Tuning a helical minibinder against a YceI-like protein

The target is a lipid/polyisoprenoid-binding YceI-like domain-containing protein from a Cyclobacteriaceae bacterium. Its binding site combines strands, loops and helical segments, and the binder is a 63-residue miniprotein with two helices. Every structure and outcome here comes from computational prediction rather than measurement.

Target sequence: MKNILFLTLALIFGTSINSSAQKFNIDNEISSLTIFGTSTLHDWKLNAEKIIGNAEFEITGKKLKSIKALSIEVPVEPMKSGLDAIDSHMRTAMTANNSSVVTFILKEVTMLAQNTIGGYTVQANGNITIIKNTKPVALQATIEMKDDGSIRIFGETHINMTDYGVAPPQAEMGSIKTEDEVKVVFDVVFVK

Starting binder: NKKEKIKKFLKIMKKFFDEGEEKLEEIEKKDDDDGEEEKEKIKLSLPIMYAILSQAMIAMMDQ

Predicted structure:
Amino acid sequence: MKNILFLTLALIFGTSINSSAQKFNIDNEISSLTIFGTSTLHDWKLNAEKIIGNAEFEITGKKLKSIKALSIEVPVEPMKSGLDAIDSHMRTAMTANNSSVVTFILKEVTMLAQNTIGGYTVQANGNITIIKNTKPVALQATIEMKDDGSIRIFGETHINMTDYGVAPPQAEMGSIKTEDEVKVVFDVVFVK
Amino acid sequence: NKKEKIKKFLKIMKKFFDEGEEKLEEIEKKDDDDGEEEKEKIKLSLPIMYAILSQAMIAMMDQ
Repeated sequence: MKNILFLTLALIFGTSINSSAQKFNIDNEISSLTIFGTSTLHDWKLNAEKIIGNAEFEITGKKLKSIKALSIEVPVEPMKSGLDAIDSHMRTAMTANNSSVVTFILKEVTMLAQNTIGGYTVQANGNITIIKNTKPVALQATIEMKDDGSIRIFGETHINMTDYGVAPPQAEMGSIKTEDEVKVVFDVVFVK
Repeated sequence: NKKEKIKKFLKIMKKFFDEGEEKLEEIEKKDDDDGEEEKEKIKLSLPIMYAILSQAMIAMMDQ
């Protein structure tokens, strides 16, 4: 009787040993992050050409239990205009001056709820850094546990440039003026 | 007409980049550690203005 109970407990405990934090990195080739803005002249967007990131996910079987750590870094670069002469000239000038890097560091998951098989809603607090200015943000995202073992995280958030000490750009004595609020749309895929 | 508007936007873009470069040079002359943040803010403005003007020009060409 006692030996059978110990064996049963060891089996249950043995299955939980496989529940550990696993390290993942962003697959840049299937991930995207886009910054959308508005202005007095035209709406604009900037695509991330490179997304660098890592995360630690606690997974039991095929269920996401927690997010232990997550960080993302992305240089902000303009999209291609489709005008080769303009793109070549202006891209050379902008490359010489390098765009700033935007970073996100997860601080706390405040809610993680499963709503489908392999599908989750997450609410989290983290820090966004632009240049030397770090500000706390709260965001919501959707998490998809893919059949191949990758983890997709997608959503959007809004930020104000002035919160980071960045004056919205303007030209032509203010007749071309950038709106302060921008939308960050992300769709990132983490792979082992 | 579309050609004249595109030429105007190209001039605006060039002026914005030239003024940005001039400002960066002024900050470099001071050789001031406090200037690095200001330089990075100016550098961030270039791709945003480029995106605004290039998307406006693309939209006019598609009409």

Mutations are always in the binder. Each variant is built on, and compared with, the best design so far, called the incumbent.

What do L46I and P47L do in the binder's second helix?

Result: The pair is computed to be favorable and becomes the incumbent. Position 46 goes from grazing target M94 to resting against target M90, while the new leucine at 47 keeps target L46 and adds V76. Fuller hydrophobic contact and the removal of a helix-straining proline may both contribute.

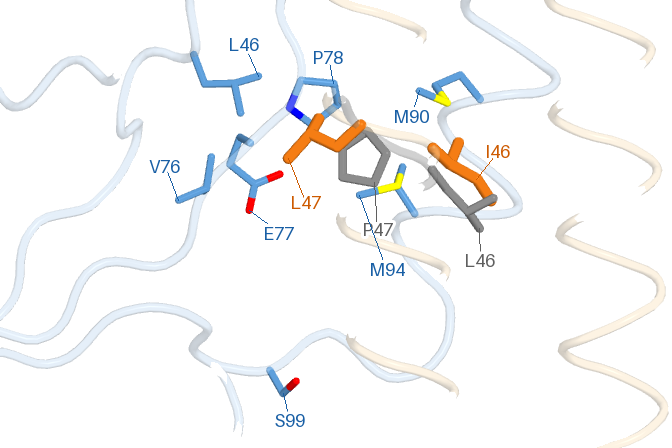
L46I and P47L near target L46, V76, M90 and M94, with old side chains gray, new ones orange and target residues blue. The close-ups each come from a single predicted structure, whose polar contacts are dashed; the discussion ignores those that don't recur across predictions.

How do L10I and A59L fare?

Result: This variant is computed to be unfavorable. Position 10, in the first helix, touches target I86 either way, but leucine at 59 loses alanine's contact with target H42. Binder Y50 also gives up its hydrogen bond to target S81, and new bonds to target H42 and K45 apparently do not compensate.

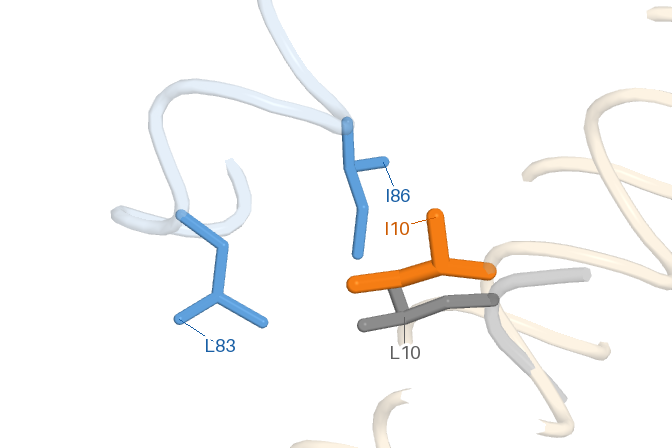
L10I beside target L83 and I86.

What about F9N with E37Q?

Result: The computed effect is neutral. Asparagine only brushes target L41, where phenylalanine sat snugly. Glutamine stays against target I131 and K132 but drops the hydrogen bond to N133. Neither weakened contact seems essential.

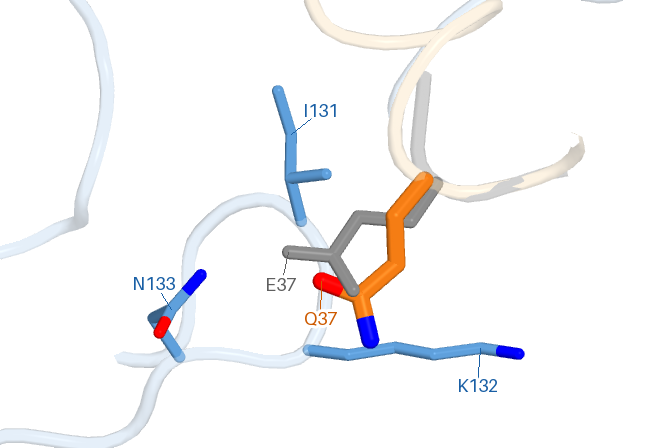
E37Q with target I131, K132 and N133.

What happens with I12H and K41A?

Result: Together they are computed to be strongly unfavorable. Histidine loses isoleucine's hold on target E172 and I176. Alanine scarcely reaches target I131 and cannot replace lysine's hydrogen bond to the target's G165 backbone. Both helices lose contacts, so either mutation could be responsible.

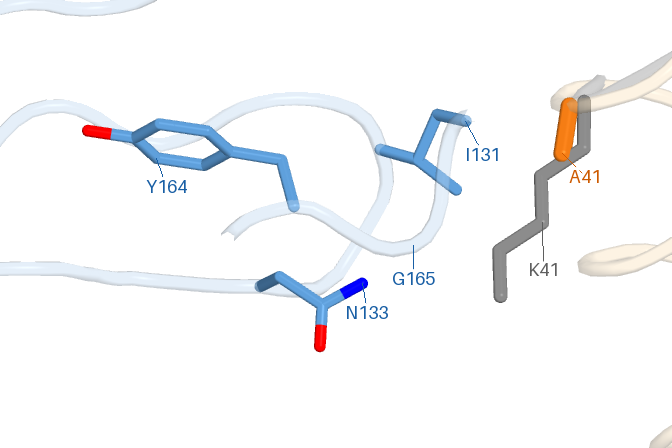
K41A near target I131 and G165.

How does the binder respond to E37H and K43L?

Result: The change is computed to be unfavorable. Histidine keeps target I131 and K132 without the N133 hydrogen bond. Leucine touches target M94 and N97 but cannot bond to the N97 backbone as lysine did. Since E37Q shed the N133 bond without evident cost, K43L is the likelier culprit.

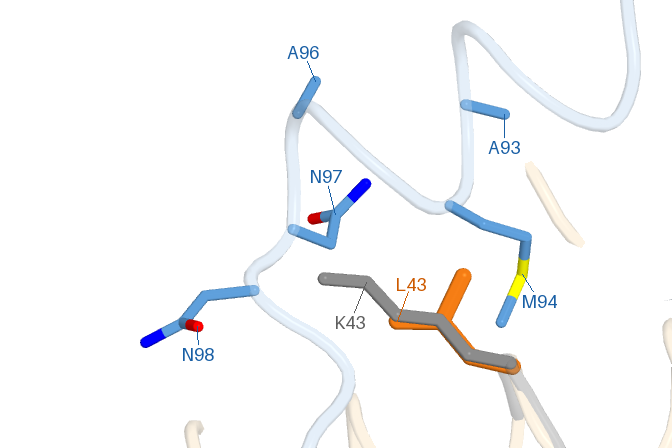
K43L beside target M94 and N97.

Where do I12E and K41Q leave the design?

Result: They are computed to be unfavorable. Glutamate leaves target E172 and I176 for M173, perhaps repelled by the acidic E172. Glutamine remains beside target I131 and G165 but lacks the backbone hydrogen bond.

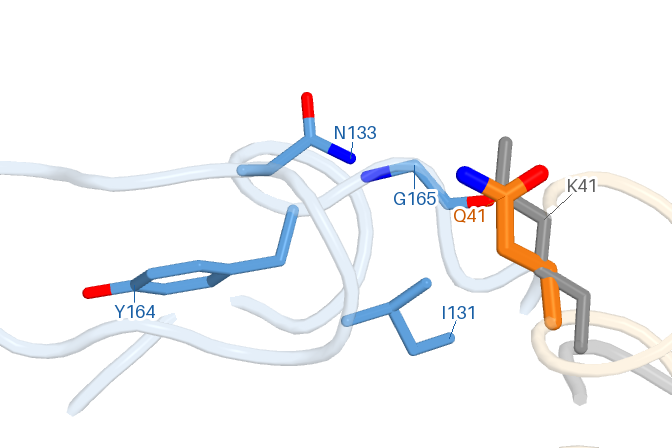
K41Q near target I131 and G165.

And I12H combined with I48L?

Result: The computed outcome is strongly unfavorable. Histidine hydrogen-bonds to target E172 but misses I176. Leucine retains target W44 and P169 and adds M161. Every polar replacement at 12 so far has lost I176, which suggests that this hydrophobic contact matters, though a cost from I48L cannot be excluded.

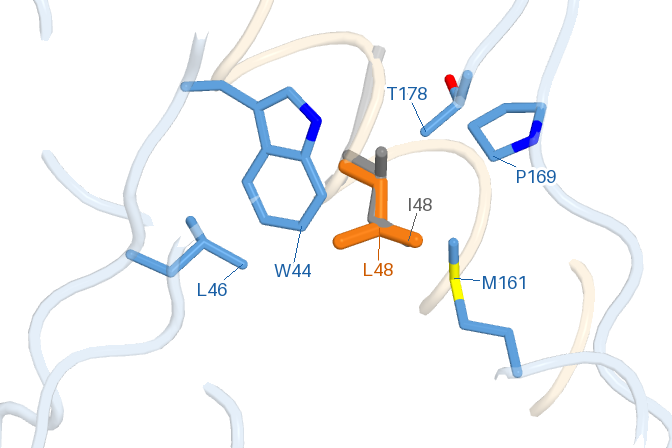
I48L among target W44, M161 and P169.

What comes of pairing E37H with K41E?

Result: This combination is computed to be neutral. Histidine touches target I131 and G165 and keeps the N133 hydrogen bond. Glutamate shifts from target I131 and G165 to V166, bonding to the A167 backbone. Lysine therefore looks replaceable at 41, at least when another backbone bond forms.

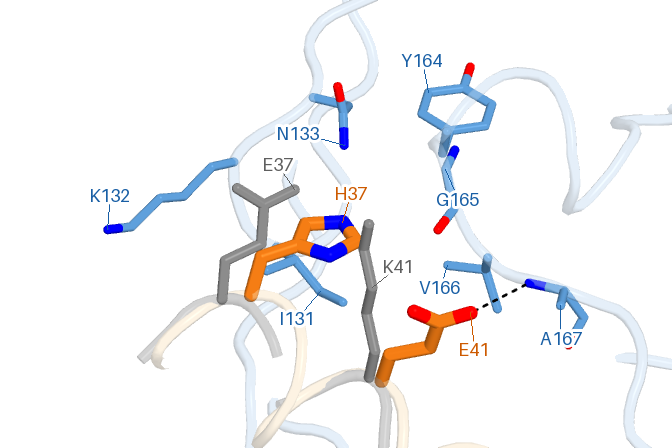
E37H and K41E near target I131, N133, G165, V166 and A167.

How do L47F and I52A compare with the incumbent?

Result: The variant is computed to be unfavorable. Phenylalanine keeps target V76 but exchanges target L46 for E77 and M94. Alanine retains only target W44, giving up S39, L41 and T178. An underfilled pocket at 52 is plausible, as is a poor fit for the ring at 47.

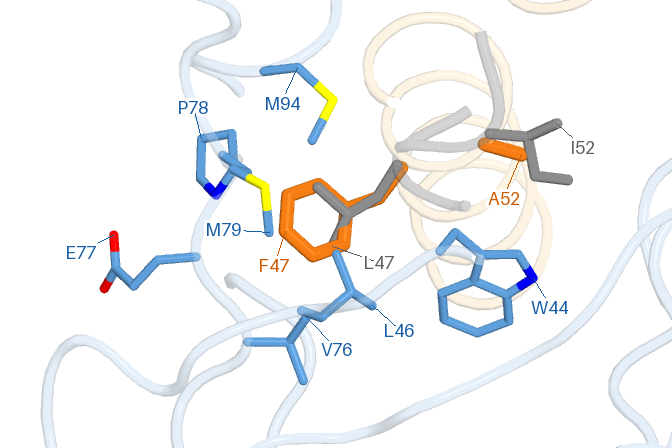
L47F and I52A with target W44, L46, V76, E77 and M94.

What is the effect of E37A and Q55M?

Result: Little changes, and the pair is computed to be neutral. Alanine forfeits the bond to target N133 and only skims I131 and K132, more evidence that position 37 is permissive. Methionine settles against target H42, which glutamine only grazed.

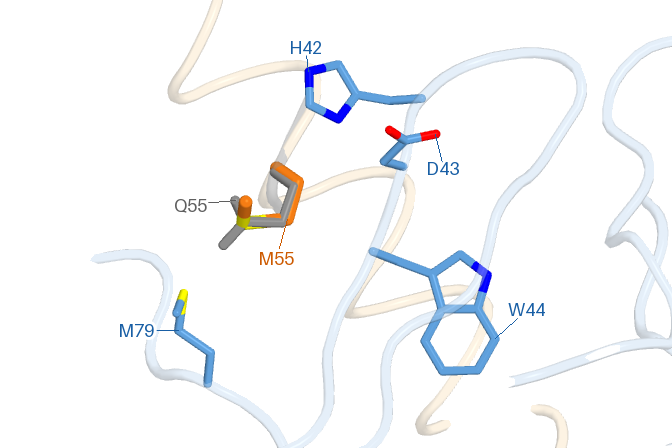
Q55M beside target H42, D43 and W44.

What if the mutations are F9V and E40H?

Result: These are computed to be neutral. Valine has no consistent contact with target L41, while histidine reproduces glutamate's hydrogen bond to target S99 and its contact with I131. The negative charge at 40 seems dispensable.

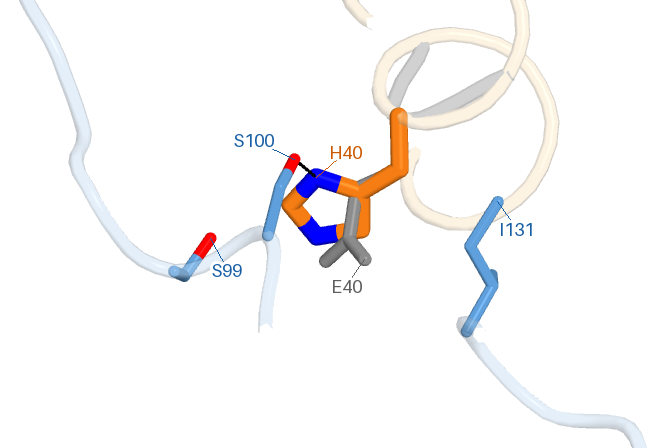
E40H with target S99, S100 and I131.

What follows from L10Y and Y50G?

Result: The pair is computed to be favorable, making this the new incumbent. Tyrosine at 10 trades leucine's contact with target I86 for packing and a hydrogen bond with target H89. Glycine at 50 surrenders hydrogen bonds to target S81 and D87 and most contact with I86 and M90. Meanwhile, binder M13 reaches target H89 and binder E21 reaches target A93.

Glycine usually destabilizes helices, but removing a bulky ring may let the binder settle against the target's helix. Neither mutation is tested alone, so the credit cannot be divided.

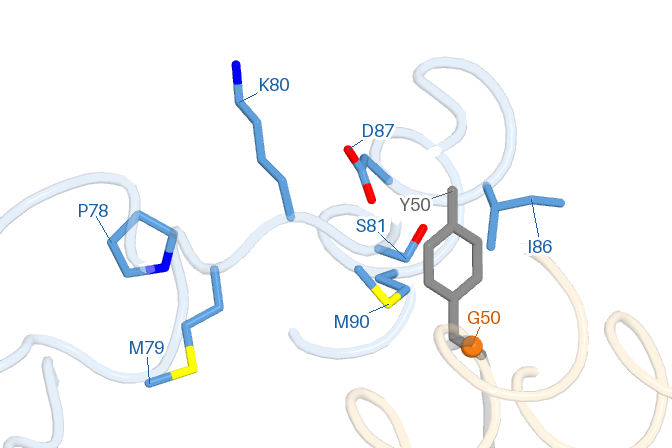
Y50G near target S81, I86, D87 and M90.

How do F9L and Q55A perform on this background?

Result: Their computed effect is neutral. Leucine makes only glancing contact with target L41. In this incumbent, Q55 touches target H42, W44 and K45 and bonds to the S81 backbone. Alanine keeps just H42 and W44, apparently enough.

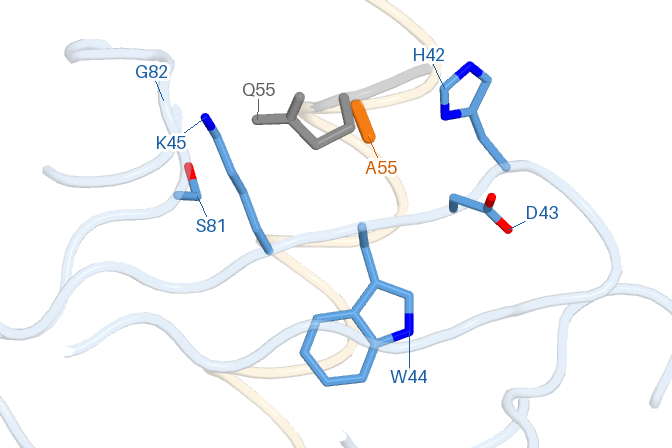
Q55A with target H42, W44, K45 and S81.

What about S54Q with A56I?

Result: This variant is computed to be strongly unfavorable. Serine hydrogen-bonded to target S81 and nestled against L83 and I86. Glutamine still touches S81 but loses the other two, bonding instead to the target's K80 backbone. Isoleucine at 56 keeps target L41 and H42. Binder I12 also loses target I176, hinting that added bulk disturbs the fit farther away.

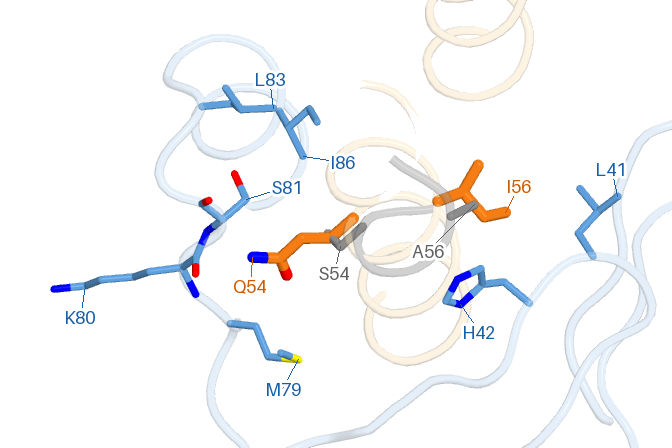
S54Q and A56I near target L41, H42, K80, S81, L83 and I86.

How do K43R and S54A turn out?

Result: They are computed to be neutral. Arginine gives up lysine's salt bridge with target E77 and its bond to the N98 backbone, but bonds to target T95 and the M94 backbone. Alanine preserves contact with target S81, L83 and I86 without serine's hydrogen bond, so small size may matter more than the hydroxyl.

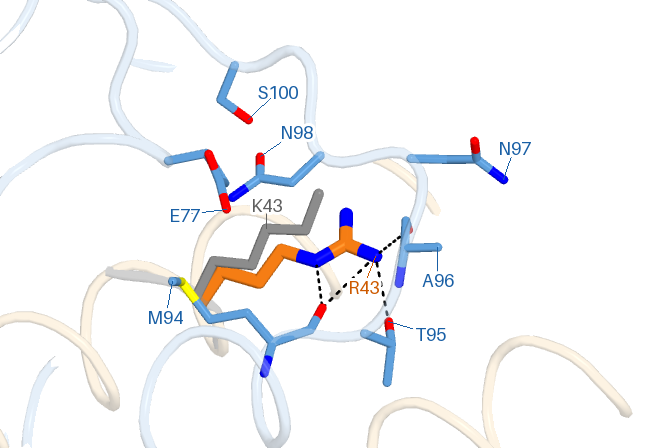
K43R among target E77, M94, T95 and N98.

What do M49L and S54V bring?

Result: The change is computed to be strongly unfavorable, and the binder shifts on the target. Leucine keeps target P169, Q170 and A171 but falls short of I176. Valine loses the bond to target S81 and only grazes G82, I86 and M94. Binder Y10 also leaves target H89. Crowding at 54 would fit the glutamine and alanine results, although M49L may share the blame.

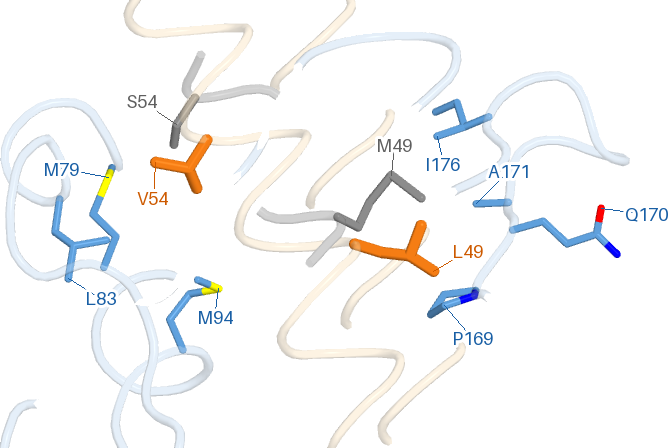
M49L and S54V with target L83, M94, P169, Q170, A171 and I176.

What happens with E21S and A56K?

Result: The computed outcome is neutral. Serine retains little of glutamate's contact with target A93, and lysine lies against target L41 and H42 as alanine did. Room for lysine points toward S54Q as the earlier problem, though branched isoleucine might fit differently. Binder I12 loses target I176 here without evident cost, so that contact alone cannot explain the results at 12.

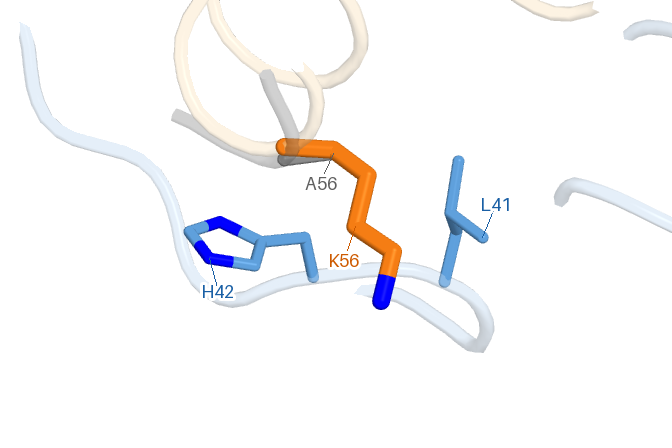
A56K beside target L41 and H42.

The best design overall carries L46I, P47L, L10Y and Y50G. It is computed to be far more favorable than the start, with a confidently predicted interface.

Final binder: NKKEKIKKFYKIMKKFFDEGEEKLEEIEKKDDDDGEEEKEKIKLSILIMGAILSQAMIAMMDQ

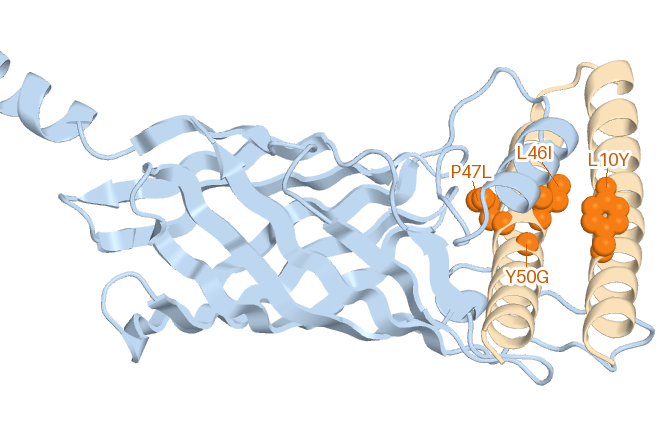
The final complex, with the target pale blue, the binder pale orange and side chains that differ from the start as orange spheres.

So what does this target want? The predictions favor a hydrophobic core along the second helix. Binder I46 and L47 cover target M90 and M94, with L47 also reaching target L46 and V76. Binder I48 and I52 meet target W44, and binder M49 spans target P169 to A171 and I176. On the first helix, they favor isoleucine at 12 and a tyrosine at 10 facing target H89, the latter together with glycine at 50.

Position 54 appears to need a small side chain, serine or alanine, and position 43 a long, basic one that can bond to the target's backbone. Positions 9, 37 and 55 tolerate varied replacements, while 21, 40, 41 and 56 each accept at least one.

The predictions argue against polar residues at 12, larger ones at 54, leucine at 43, shrinking 52 while enlarging 47, and combining L10I with A59L. Because every variant changes two positions, these preferences remain inferences about each individual residue.